Side-chain replacements in a nanobody against HypA

The target is the bacterial hydrogenase maturation factor HypA: MHEVGIAEEIYRVCRQSVEANGGGRLARVRVAVGELSAVEPDLLEFAWRGVVAGGPDESAELVIEWRPAVQVCTNCGHRTGGNHTARGAWLSVCPQCGGLMSIEGGRELDIIDLTIEEGG

The starting nanobody, numbered sequentially along its chain, is: QVQLVESGGGLVQAGGSLRLSCAASGYTSSIRVMGWFRQAPGKEREGVAAMTRSGGVTLYADSVKGRFTISRDKGKNTVYLQMDSLKPEDTATYYCAALVRPPGGSAYLQWGQGTQVTVSS

Predicted starting complex, target first:
Amino acid sequence: MHEVGIAEEIYRVCRQSVEANGGGRLARVRVAVGELSAVEPDLLEFAWRGVVAGGPDESAELVIEWRPAVQVCTNCGHRTGGNHTARGAWLSVCPQCGGLMSIEGGRELDIIDLTIEEGG
Amino acid sequence: QVQLVESGGGLVQAGGSLRLSCAASGYTSSIRVMGWFRQAPGKEREGVAAMTRSGGVTLYADSVKGRFTISRDKGKNTVYLQMDSLKPEDTATYYCAALVRPPGGSAYLQWGQGTQVTVSS
Repeated sequence: MHEVGIAEEIYRVCRQSVEANGGGRLARVRVAVGELSAVEPDLLEFAWRGVVAGGPDESAELVIEWRPAVQVCTNCGHRTGGNHTARGAWLSVCPQCGGLMSIEGGRELDIIDLTIEEGG
Repeated sequence: QVQLVESGGGLVQAGGSLRLSCAASGYTSSIRVMGWFRQAPGKEREGVAAMTRSGGVTLYADSVKGRFTISRDKGKNTVYLQMDSLKPEDTATYYCAALVRPPGGSAYLQWGQGTQVTVSS
């Protein structure tokens, strides 16, 4: 249900924007989805298809921009790539200096923009 | 409520074919999208193929394009996954899924029980 509820909320916001723009048809929405958001992109896309099906925006595209999390040393600023699998190794200690690593990014769940088309 | 029943899984040699079926029953007029997901041991679930109620294909995973085909019968309550040129990496439990939107209610995902596909080399 998590992804379905998110898809419904995205569409609700999109429709509000379309109406505020004087009407039309939603052609596309781009969303940022973080690695740590607990949102499965494939499932979000599946839910989106179902949410828009049978309505005026049935062909509207959901574009998911994946946003990985990165680790950053709190002492020296060393940065290392994110980990999005169960086998991933989140470092607790900076390999450069021994300082404590923190996590930046990867929590996004935001609409970036949308494209509205006039009906003809 | 909607119920989904998969069939057609099994053991097959690499290069072979299988056809999965997913029959929906219950309040099927509320189904908007049906499709297939799969999950191999130790891996995250991934989308394989999906199709809208009107018959439009909305998804094929890159790893299955040209080899798998989703289709539906004219009654629109059964979807099929034709799997050709099977590879050992296609080994997984395959789940049917439906996005259901009941009148006056919240949309939800309905899942089948899953059917095992094992591709031997």

All structures and binding outcomes here are computed predictions, not measurements.

The first step is Leu59Tyr in the nanobody's CDR2, where the leucine has no consistent contact with the target. The predicted effect on affinity is detrimental, so the starting design remains the parent sequence. The tyrosine lies against target His2 and Val4, and the nanobody shifts on the surface. The new contacts may come at the expense of a better overall fit.

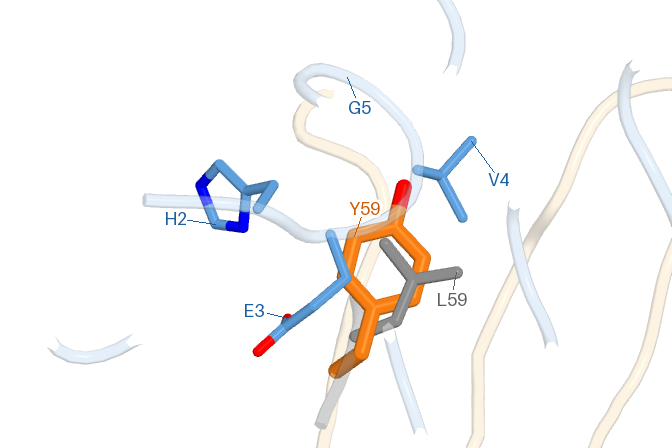
Leu59Tyr near target His2, Glu3, Val4 and Gly5, with the old binder overlaid on the new pose, the old side chain in gray, the new one in orange and target residues in blue. The close-ups each come from a single predicted structure, whose polar contacts are dashed; the text follows the consensus of the predictions, so the two can differ.

Gly55Ser adds a side chain at another CDR2 position with no lasting target contact. If you make this replacement, predicted binding goes down. Ser55 and its neighbor Ser54 both hydrogen-bond to target Glu58, and nanobody Leu59 meets target Glu45, while nanobody Thr58 loses target Arg49. Perhaps the loop needs glycine's backbone freedom more than it needs exposed hydrogen bonds, which must compete with water.

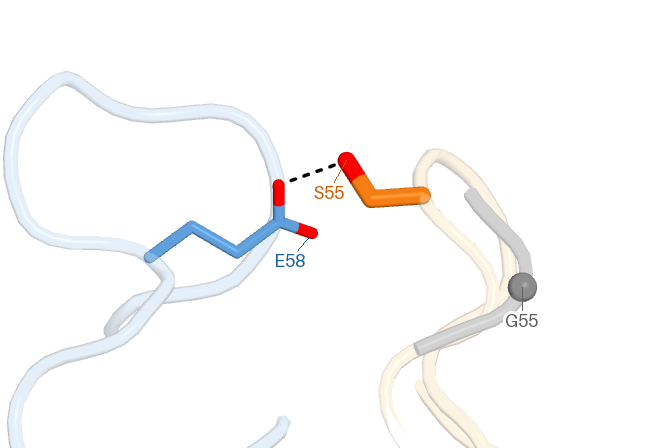
Gly55Ser beside target Glu58, with the old binder overlaid on the new pose.

Val33Ala trims a CDR1 side chain that rests on Phe46, Arg49 and Gly50 of a target helix. It is predicted to be unfavorable for binding. The alanine only grazes target Asp42, Leu43 and Phe46, and the nanobody adopts a different pose. In this background, valine's bulk probably helps hold the binder in register on the helix.

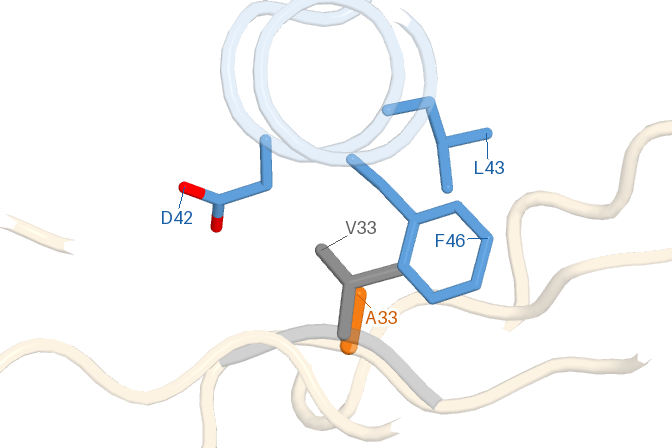
Val33Ala with target Asp42, Leu43 and Phe46, the old binder superposed on the new pose.

Gly35Arg changes a CDR1 glycine that lies just within reach of target Phe46. This variant is expected to bind far worse, and it has no reliable modelled pose. Nanobody Val33, Phe37, Ala50 and Ala97 all gather around the same target ring, so a long, charged side chain probably finds neither room nor solvation there.

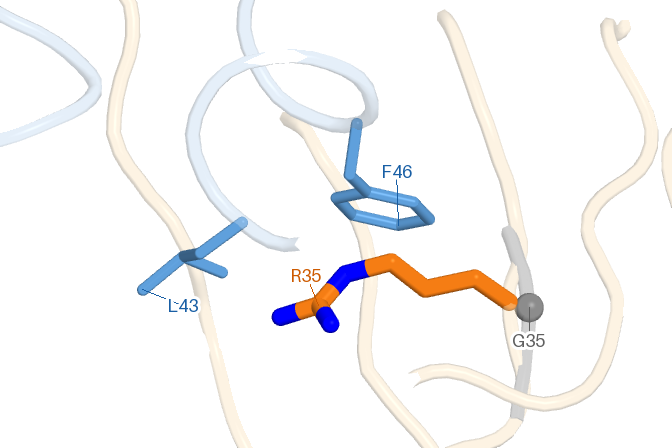
Gly35Arg near target Leu43 and Phe46, with the variant placed on the earlier design's pose.

The next step combines Ser54Leu and Thr58Val in CDR2 with Ser106Ile and Tyr108Phe in CDR3. Thr58 sits against target Arg49, Ser54 brushes target Glu58, Tyr108 brushes target Val4, and Ser106 has no regular partner. The computed effect on affinity is strongly detrimental. The pose moves, and none of the new residues keeps hold of the target. Each replacement removes a hydroxyl, and the added hydrophobicity apparently finds nothing to bury against, though the loss cannot be assigned to any one of them.

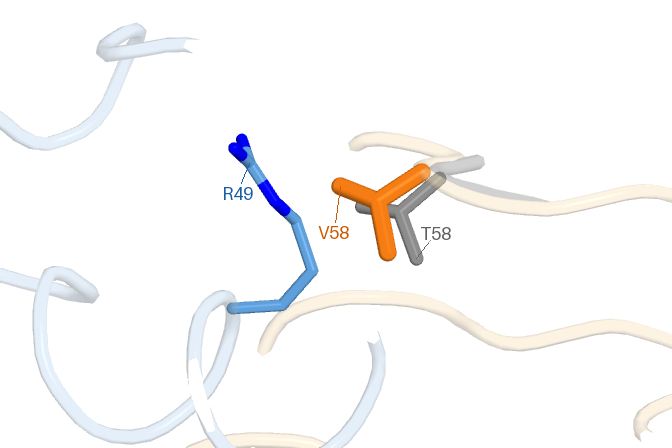
Thr58Val beside target Arg49.

Gly35Pro returns to the glycine at the edge of target Phe46. With proline here, predicted binding falls sharply, and no dependable pose emerges. Proline restricts the backbone and removes an amide hydrogen, which could disturb the strand. Since arginine also fares badly, the simplest reading is that this position needs to stay very small.

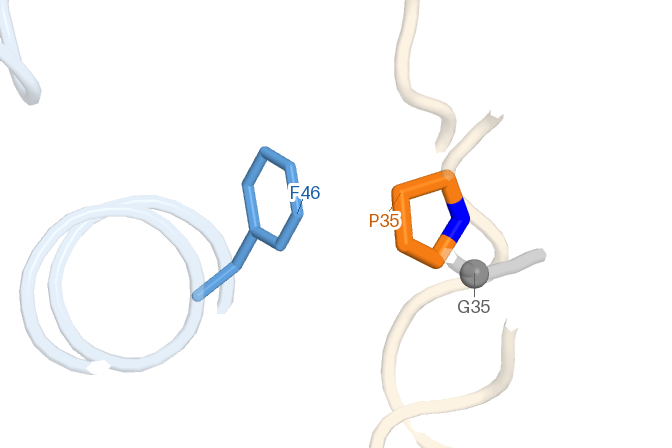
Gly35Pro next to target Phe46.

Ser29Phe, Ser30Ile and Val33Ala in CDR1 come together with Ala107Ser in CDR3. Neither original serine engages the target, Val33 lies on target Phe46, Arg49 and Gly50, and Ala107 skims target Val4 and Glu8. The set is predicted to be highly unfavorable. In the shifted pose, Ser107 makes a backbone hydrogen bond to target Arg49, but Ala33 hardly reaches target Leu43 and Phe46. Nanobody Arg45 loses its salt bridge to target Glu40, while nanobody Thr58 and Leu99 leave target Arg49 and Ala47, respectively. Val33Ala plausibly contributes, having already disturbed the pose alone.

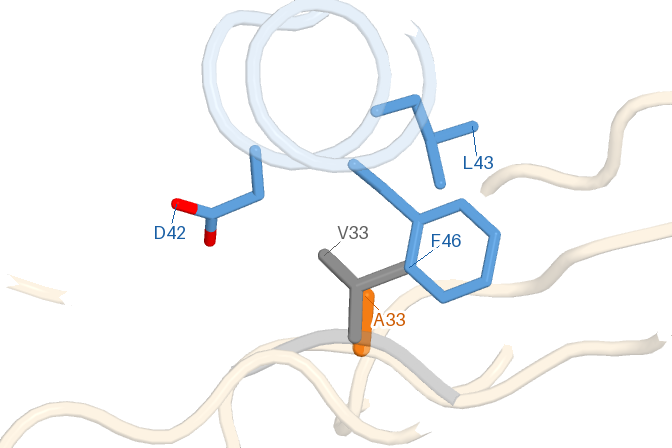
Val33Ala near target Asp42, Leu43 and Phe46, with the old binder overlaid on the new pose.

Ser106Tyr puts a ring at a CDR3 position that has no stable target contact. This variant is expected to bind about as well as the parent sequence, which is still the starting design. The tyrosine only brushes target Glu8, and probably stays too exposed to matter.

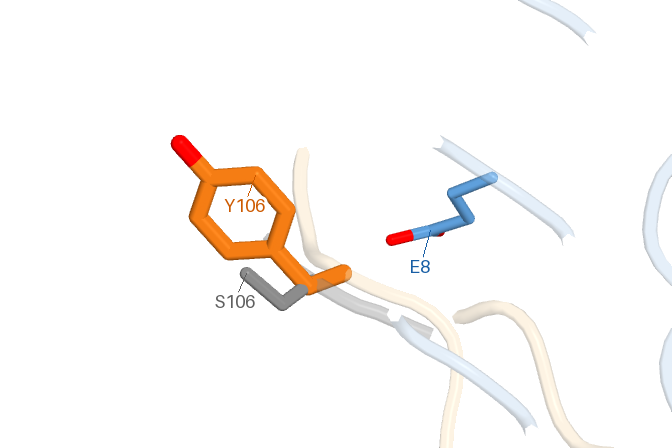
Ser106Tyr near target Glu8.

Val33Ile lengthens the CDR1 side chain lying over target Phe46, Arg49 and Gly50. The predicted effect on affinity is beneficial, and this variant becomes the parent sequence. Isoleucine meets the same target residues, although nanobody Thr58 comes away from target Arg49. The extra carbon probably fills the space against the helix more completely while preserving valine's branched shape.

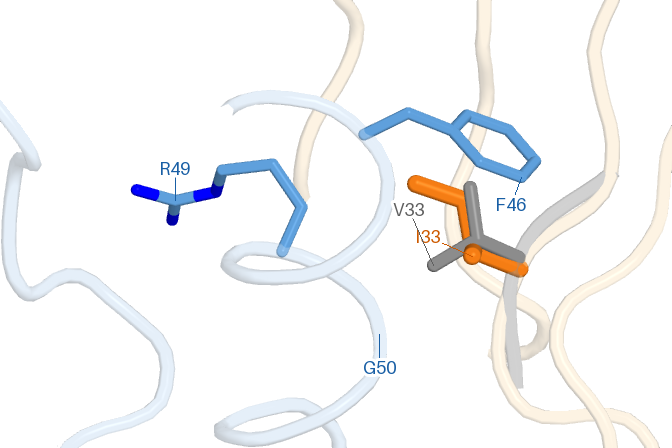
Val33Ile against target Phe46, Arg49 and Gly50.

On that background come Ser54Asp, Leu59Phe, Ala97Lys and Leu109Phe. In CDR2, Ser54 now hydrogen-bonds to target Glu58 and Leu59 grazes target Glu45 and Arg49. In CDR3, Ala97 sits on target Phe46, and Leu109 on target Val4, Leu43 and Phe46. If you make these replacements together, predicted binding drops steeply, leaving no trustworthy pose. Lysine could force a charge against the target's aromatic ring, and aspartate could repel target Glu58, but neither is tested alone.

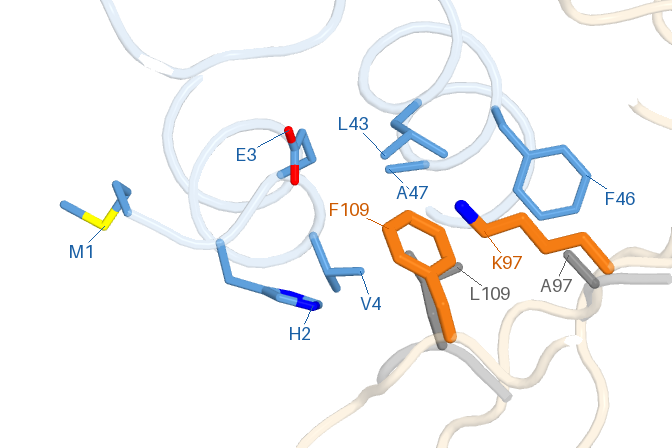
Leu109Phe and Ala97Lys with target residues including Val4, Leu43, Phe46 and Ala47.

Ser54Asn, Leu59Trp and Leu109Ile revisit three of those positions, joined by Arg101His in CDR3, where the arginine forms a salt bridge with target Glu8. The combination is predicted to be neutral for binding and is not kept. Asn54 loses the bond to target Glu58, and His101 scarcely reaches target Glu8. Meanwhile Trp59 lies against target Arg49, Ile109 keeps the leucine's partners, and nanobody Thr52 gains target Ala53. The added packing may roughly offset the lost polar interactions.

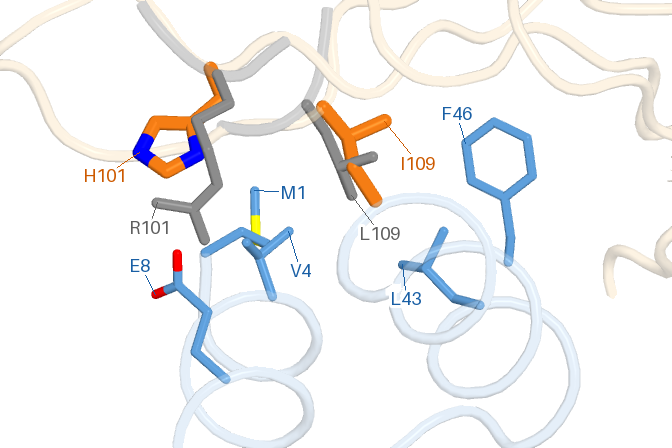
Leu109Ile and Arg101His with target Met1, Val4, Glu8, Leu43 and Phe46.

Ala98Met, Leu99Phe, Tyr108Asn and Leu109Phe all fall in CDR3. Leu99 rests on target Val4, Ala47 and Gly50, and Leu109 on target Val4, Leu43 and Phe46. Ala98 lightly touches target Phe46, as Tyr108 does target Met1 and Val4. This variant is expected to bind much worse. Yet Phe99 adds target Val51 and Phe109 adds target Met1 and Ala47, while Met98 and Asn108 stay marginal and nanobody Arg32 loses target Gly50. The contacts do not readily explain so large a drop, though several bulky neighbors might strain the loop.

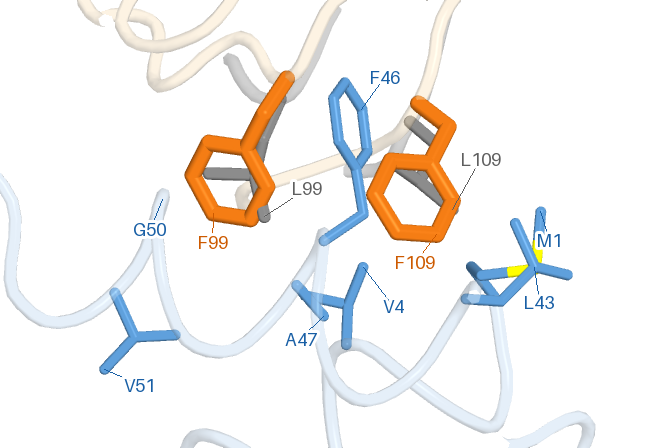
Leu109Phe and Leu99Phe against target Met1, Val4, Leu43, Phe46, Ala47, Gly50 and Val51.

Ala98Leu, Leu99Trp, Arg101Asn and Leu109Ile alter the same CDR3 patch over target Val4 and Phe46, along with the arginine paired with target Glu8. The modelled effect on affinity is severely detrimental. Trp99 spreads over target Val4, Phe46, Ala47, Gly50 and Val51 and hydrogen-bonds to the Ala47 backbone. Ile109 adds target Met1, and Leu98 remains peripheral. However, Asn101 has no steady partner, and nanobody Glu46 comes close to the like-charged target Asp42. Electrostatic costs or crowding may outweigh the extra packing. Both this step and the previous one enlarge Ala98, which makes that change suspect without isolating it.

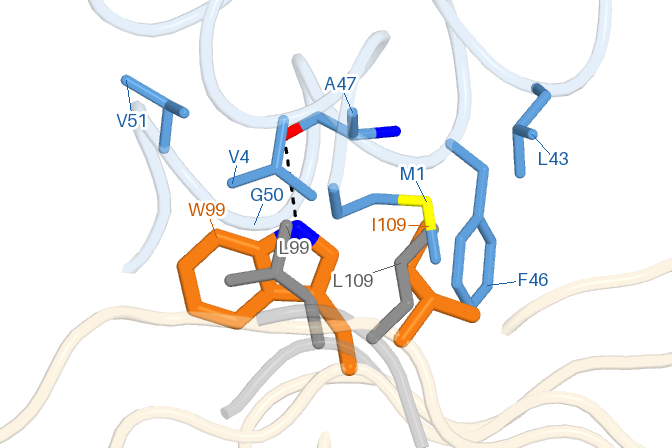
Leu99Trp and Leu109Ile against target Met1, Val4, Leu43, Phe46, Ala47, Gly50 and Val51.

Next are Ser30Asp, Ile33Lys, Ala107Ser and Leu109Phe. Ile33 and Leu109 both bear on target Phe46 and its surroundings, Ala107 skims target Val4 and Glu8, and Ser30 has no settled contact. With these replacements, predicted binding goes far down, and the nanobody cannot be placed with confidence. A likely contributor is Lys33, which brings a charge to the spot where isoleucine covers the target helix.

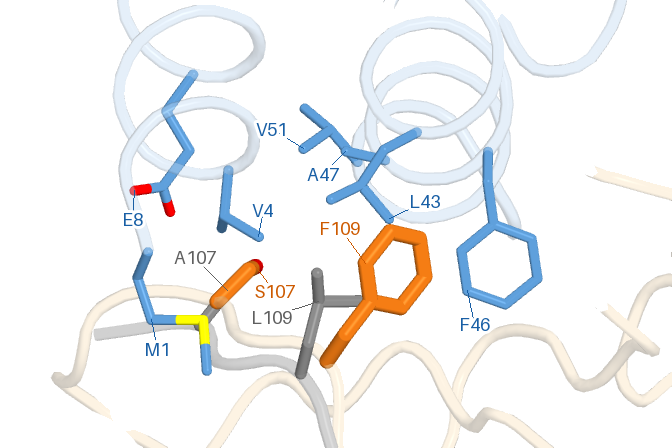
Leu109Phe and Ala107Ser near target residues including Val4, Glu8, Leu43 and Phe46, with the variant placed on the earlier design's pose.

Ala97Ser, Leu99His, Ala107Lys and Tyr108Pro form another CDR3 set. Ala97 contacts target Phe46, Leu99 contacts target Val4, Ala47 and Gly50, and the other two sit at the fringe near target Val4. The set is predicted to be very unfavorable, and it yields no credible pose. Polar groups on a hydrophobic patch and a proline in the loop could each do harm, but their effects cannot be separated.

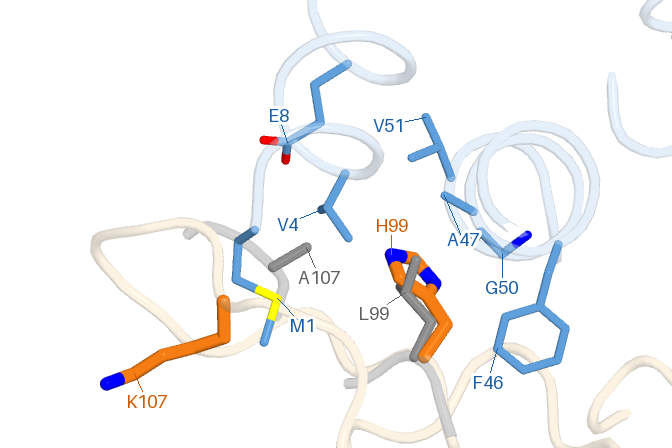
Leu99His and Ala107Lys near target residues including Val4, Glu8, Ala47 and Gly50, with the variant superposed on the earlier design's pose.

Ile33Lys, Met34Ile and Gly35Asn in CDR1 are combined with Thr52Glu in CDR2. Ile33 covers target Phe46, Arg49 and Gly50, Met34 and Gly35 just reach that phenylalanine, and Thr52 grazes target Arg49, Ala53 and Glu58. The variant is expected to bind far worse, again without a reliable pose. This fits the idea that the space around target Phe46 accepts neither charge nor a bulkier residue at nanobody position 35. Glu52 might also repel target Glu58.

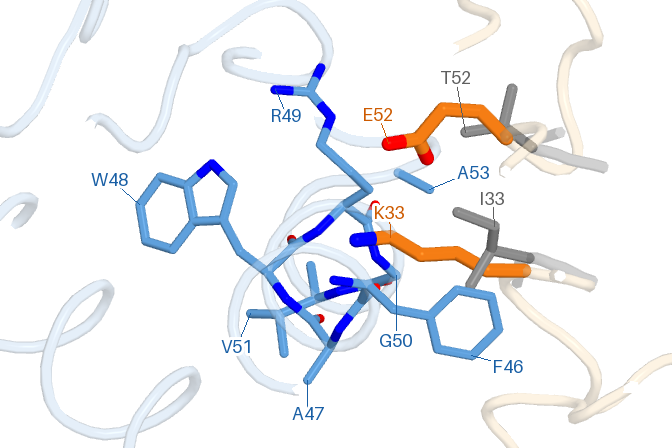
Ile33Lys and Thr52Glu near target Phe46 through Val51 and Ala53, with the variant placed on the earlier design's pose.

Gly55Ser is now made in the parent sequence carrying Ile33, where the glycine still has no persistent target contact. Its predicted effect on affinity is strongly detrimental. The serine again hydrogen-bonds to target Glu58, so the contacts do not account for the loss. A penalty in both backgrounds suggests that the loop favors a backbone conformation most accessible to glycine.

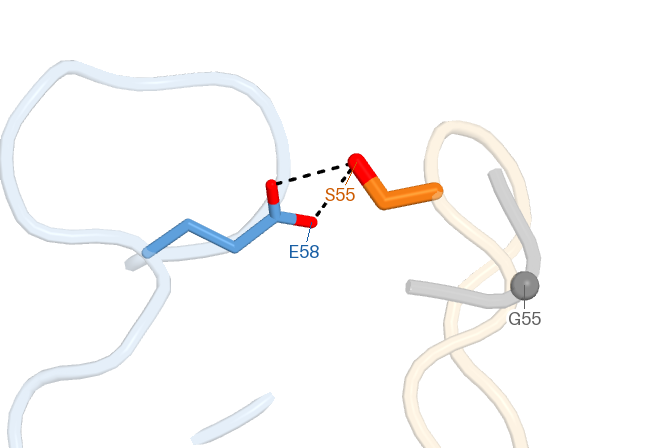
Gly55Ser and target Glu58, with the old binder superposed on the new pose.

Ile33Ala, Arg53Leu, Leu59Tyr and Leu99Phe span all three CDRs. Ile33 lies on target Phe46, Arg49 and Gly50, and Leu99 on target Val4, Ala47 and Gly50. Leu59 brushes target Glu45 and Arg49, while Arg53 has no regular partner. If you make these replacements together, predicted binding goes up, and the variant becomes the parent sequence. Phe99 keeps the leucine's contacts and adds target Phe46 and Val51. Ala33 retains only target Arg49, Tyr59 settles on target Glu45, and Leu53 stays unengaged. Nanobody Thr52 now presses against target Ala53 and Glu58, hydrogen-bonding to the latter, while nanobody Leu109 loses target Leu43.

Ala33 and Tyr59 each lower predicted binding when placed alone in the starting design, and Phe99 appears in an earlier unfavorable set, so context evidently matters. One possibility is that the small Ala33 makes room for Phe99, which takes over the contact with target Phe46. No variant isolates that pairing, so the gain belongs to the whole set.

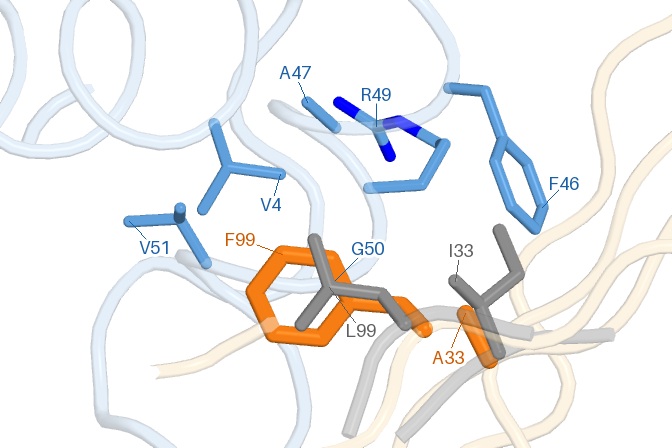
Leu99Phe and Ile33Ala against target Val4, Phe46, Ala47, Arg49, Gly50 and Val51.

This last variant is the best of the run, with a confidently modelled interface and predicted binding far better than at the start. Relative to the starting design it carries Val33Ala, Arg53Leu, Leu59Tyr and Leu99Phe: QVQLVESGGGLVQAGGSLRLSCAASGYTSSIRAMGWFRQAPGKEREGVAAMTLSGGVTYYADSVKGRFTISRDKGKNTVYLQMDSLKPEDTATYYCAAFVRPPGGSAYLQWGQGTQVTVSS

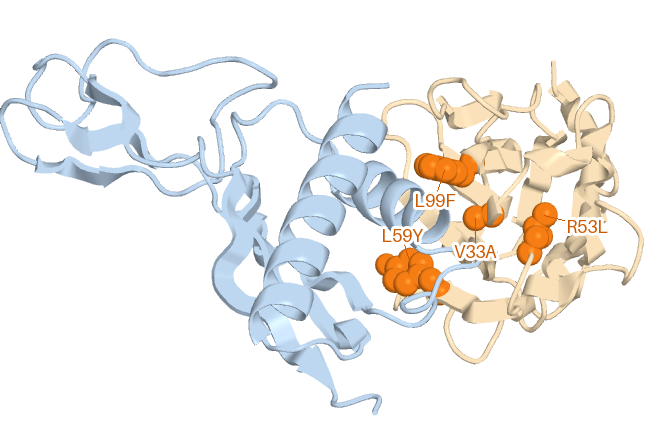
The whole final complex, with the target in pale blue, the nanobody in pale orange and the side chains that differ from the start as orange spheres.

Against HypA, the predictions favor a close hydrophobic fit around target Phe46, extending to target Leu43 and Val4. Nanobody Phe37, Ala50, Ala97, Phe99, Leu109 and Trp111 supply it, with the alanines and Gly35 apparently leaving room for the target's ring. Nanobody positions 33 and 99 seem best chosen together: isoleucine is the best residue tried at 33 beside Leu99, whereas the top design pairs Ala33 with Phe99.

Around that core, the favored design has a complementary polar rim. Nanobody Arg45 and Arg101 pair with target Glu40 and Glu8, respectively, the backbone of nanobody Gly47 bonds to target Asp42, and nanobody Arg32 bonds to the backbone of target Ala53. In CDR2, the small polar residues Thr52 and Ser54 and the backbone of Gly55 hydrogen-bond to target Glu58, while Val57 lies on target Glu58 and Ser59, and Tyr59 on target Glu45.

The predictions argue most directly for keeping the nanobody's glycines at 35 and 55. Less directly, since the evidence comes from combined replacements, they disfavor lysine at 33 or 97, acidic residues facing target Glu58, and enlarging positions 98 and 99 together. An extra hydrogen bond or a broader contact patch is not by itself enough to raise predicted affinity.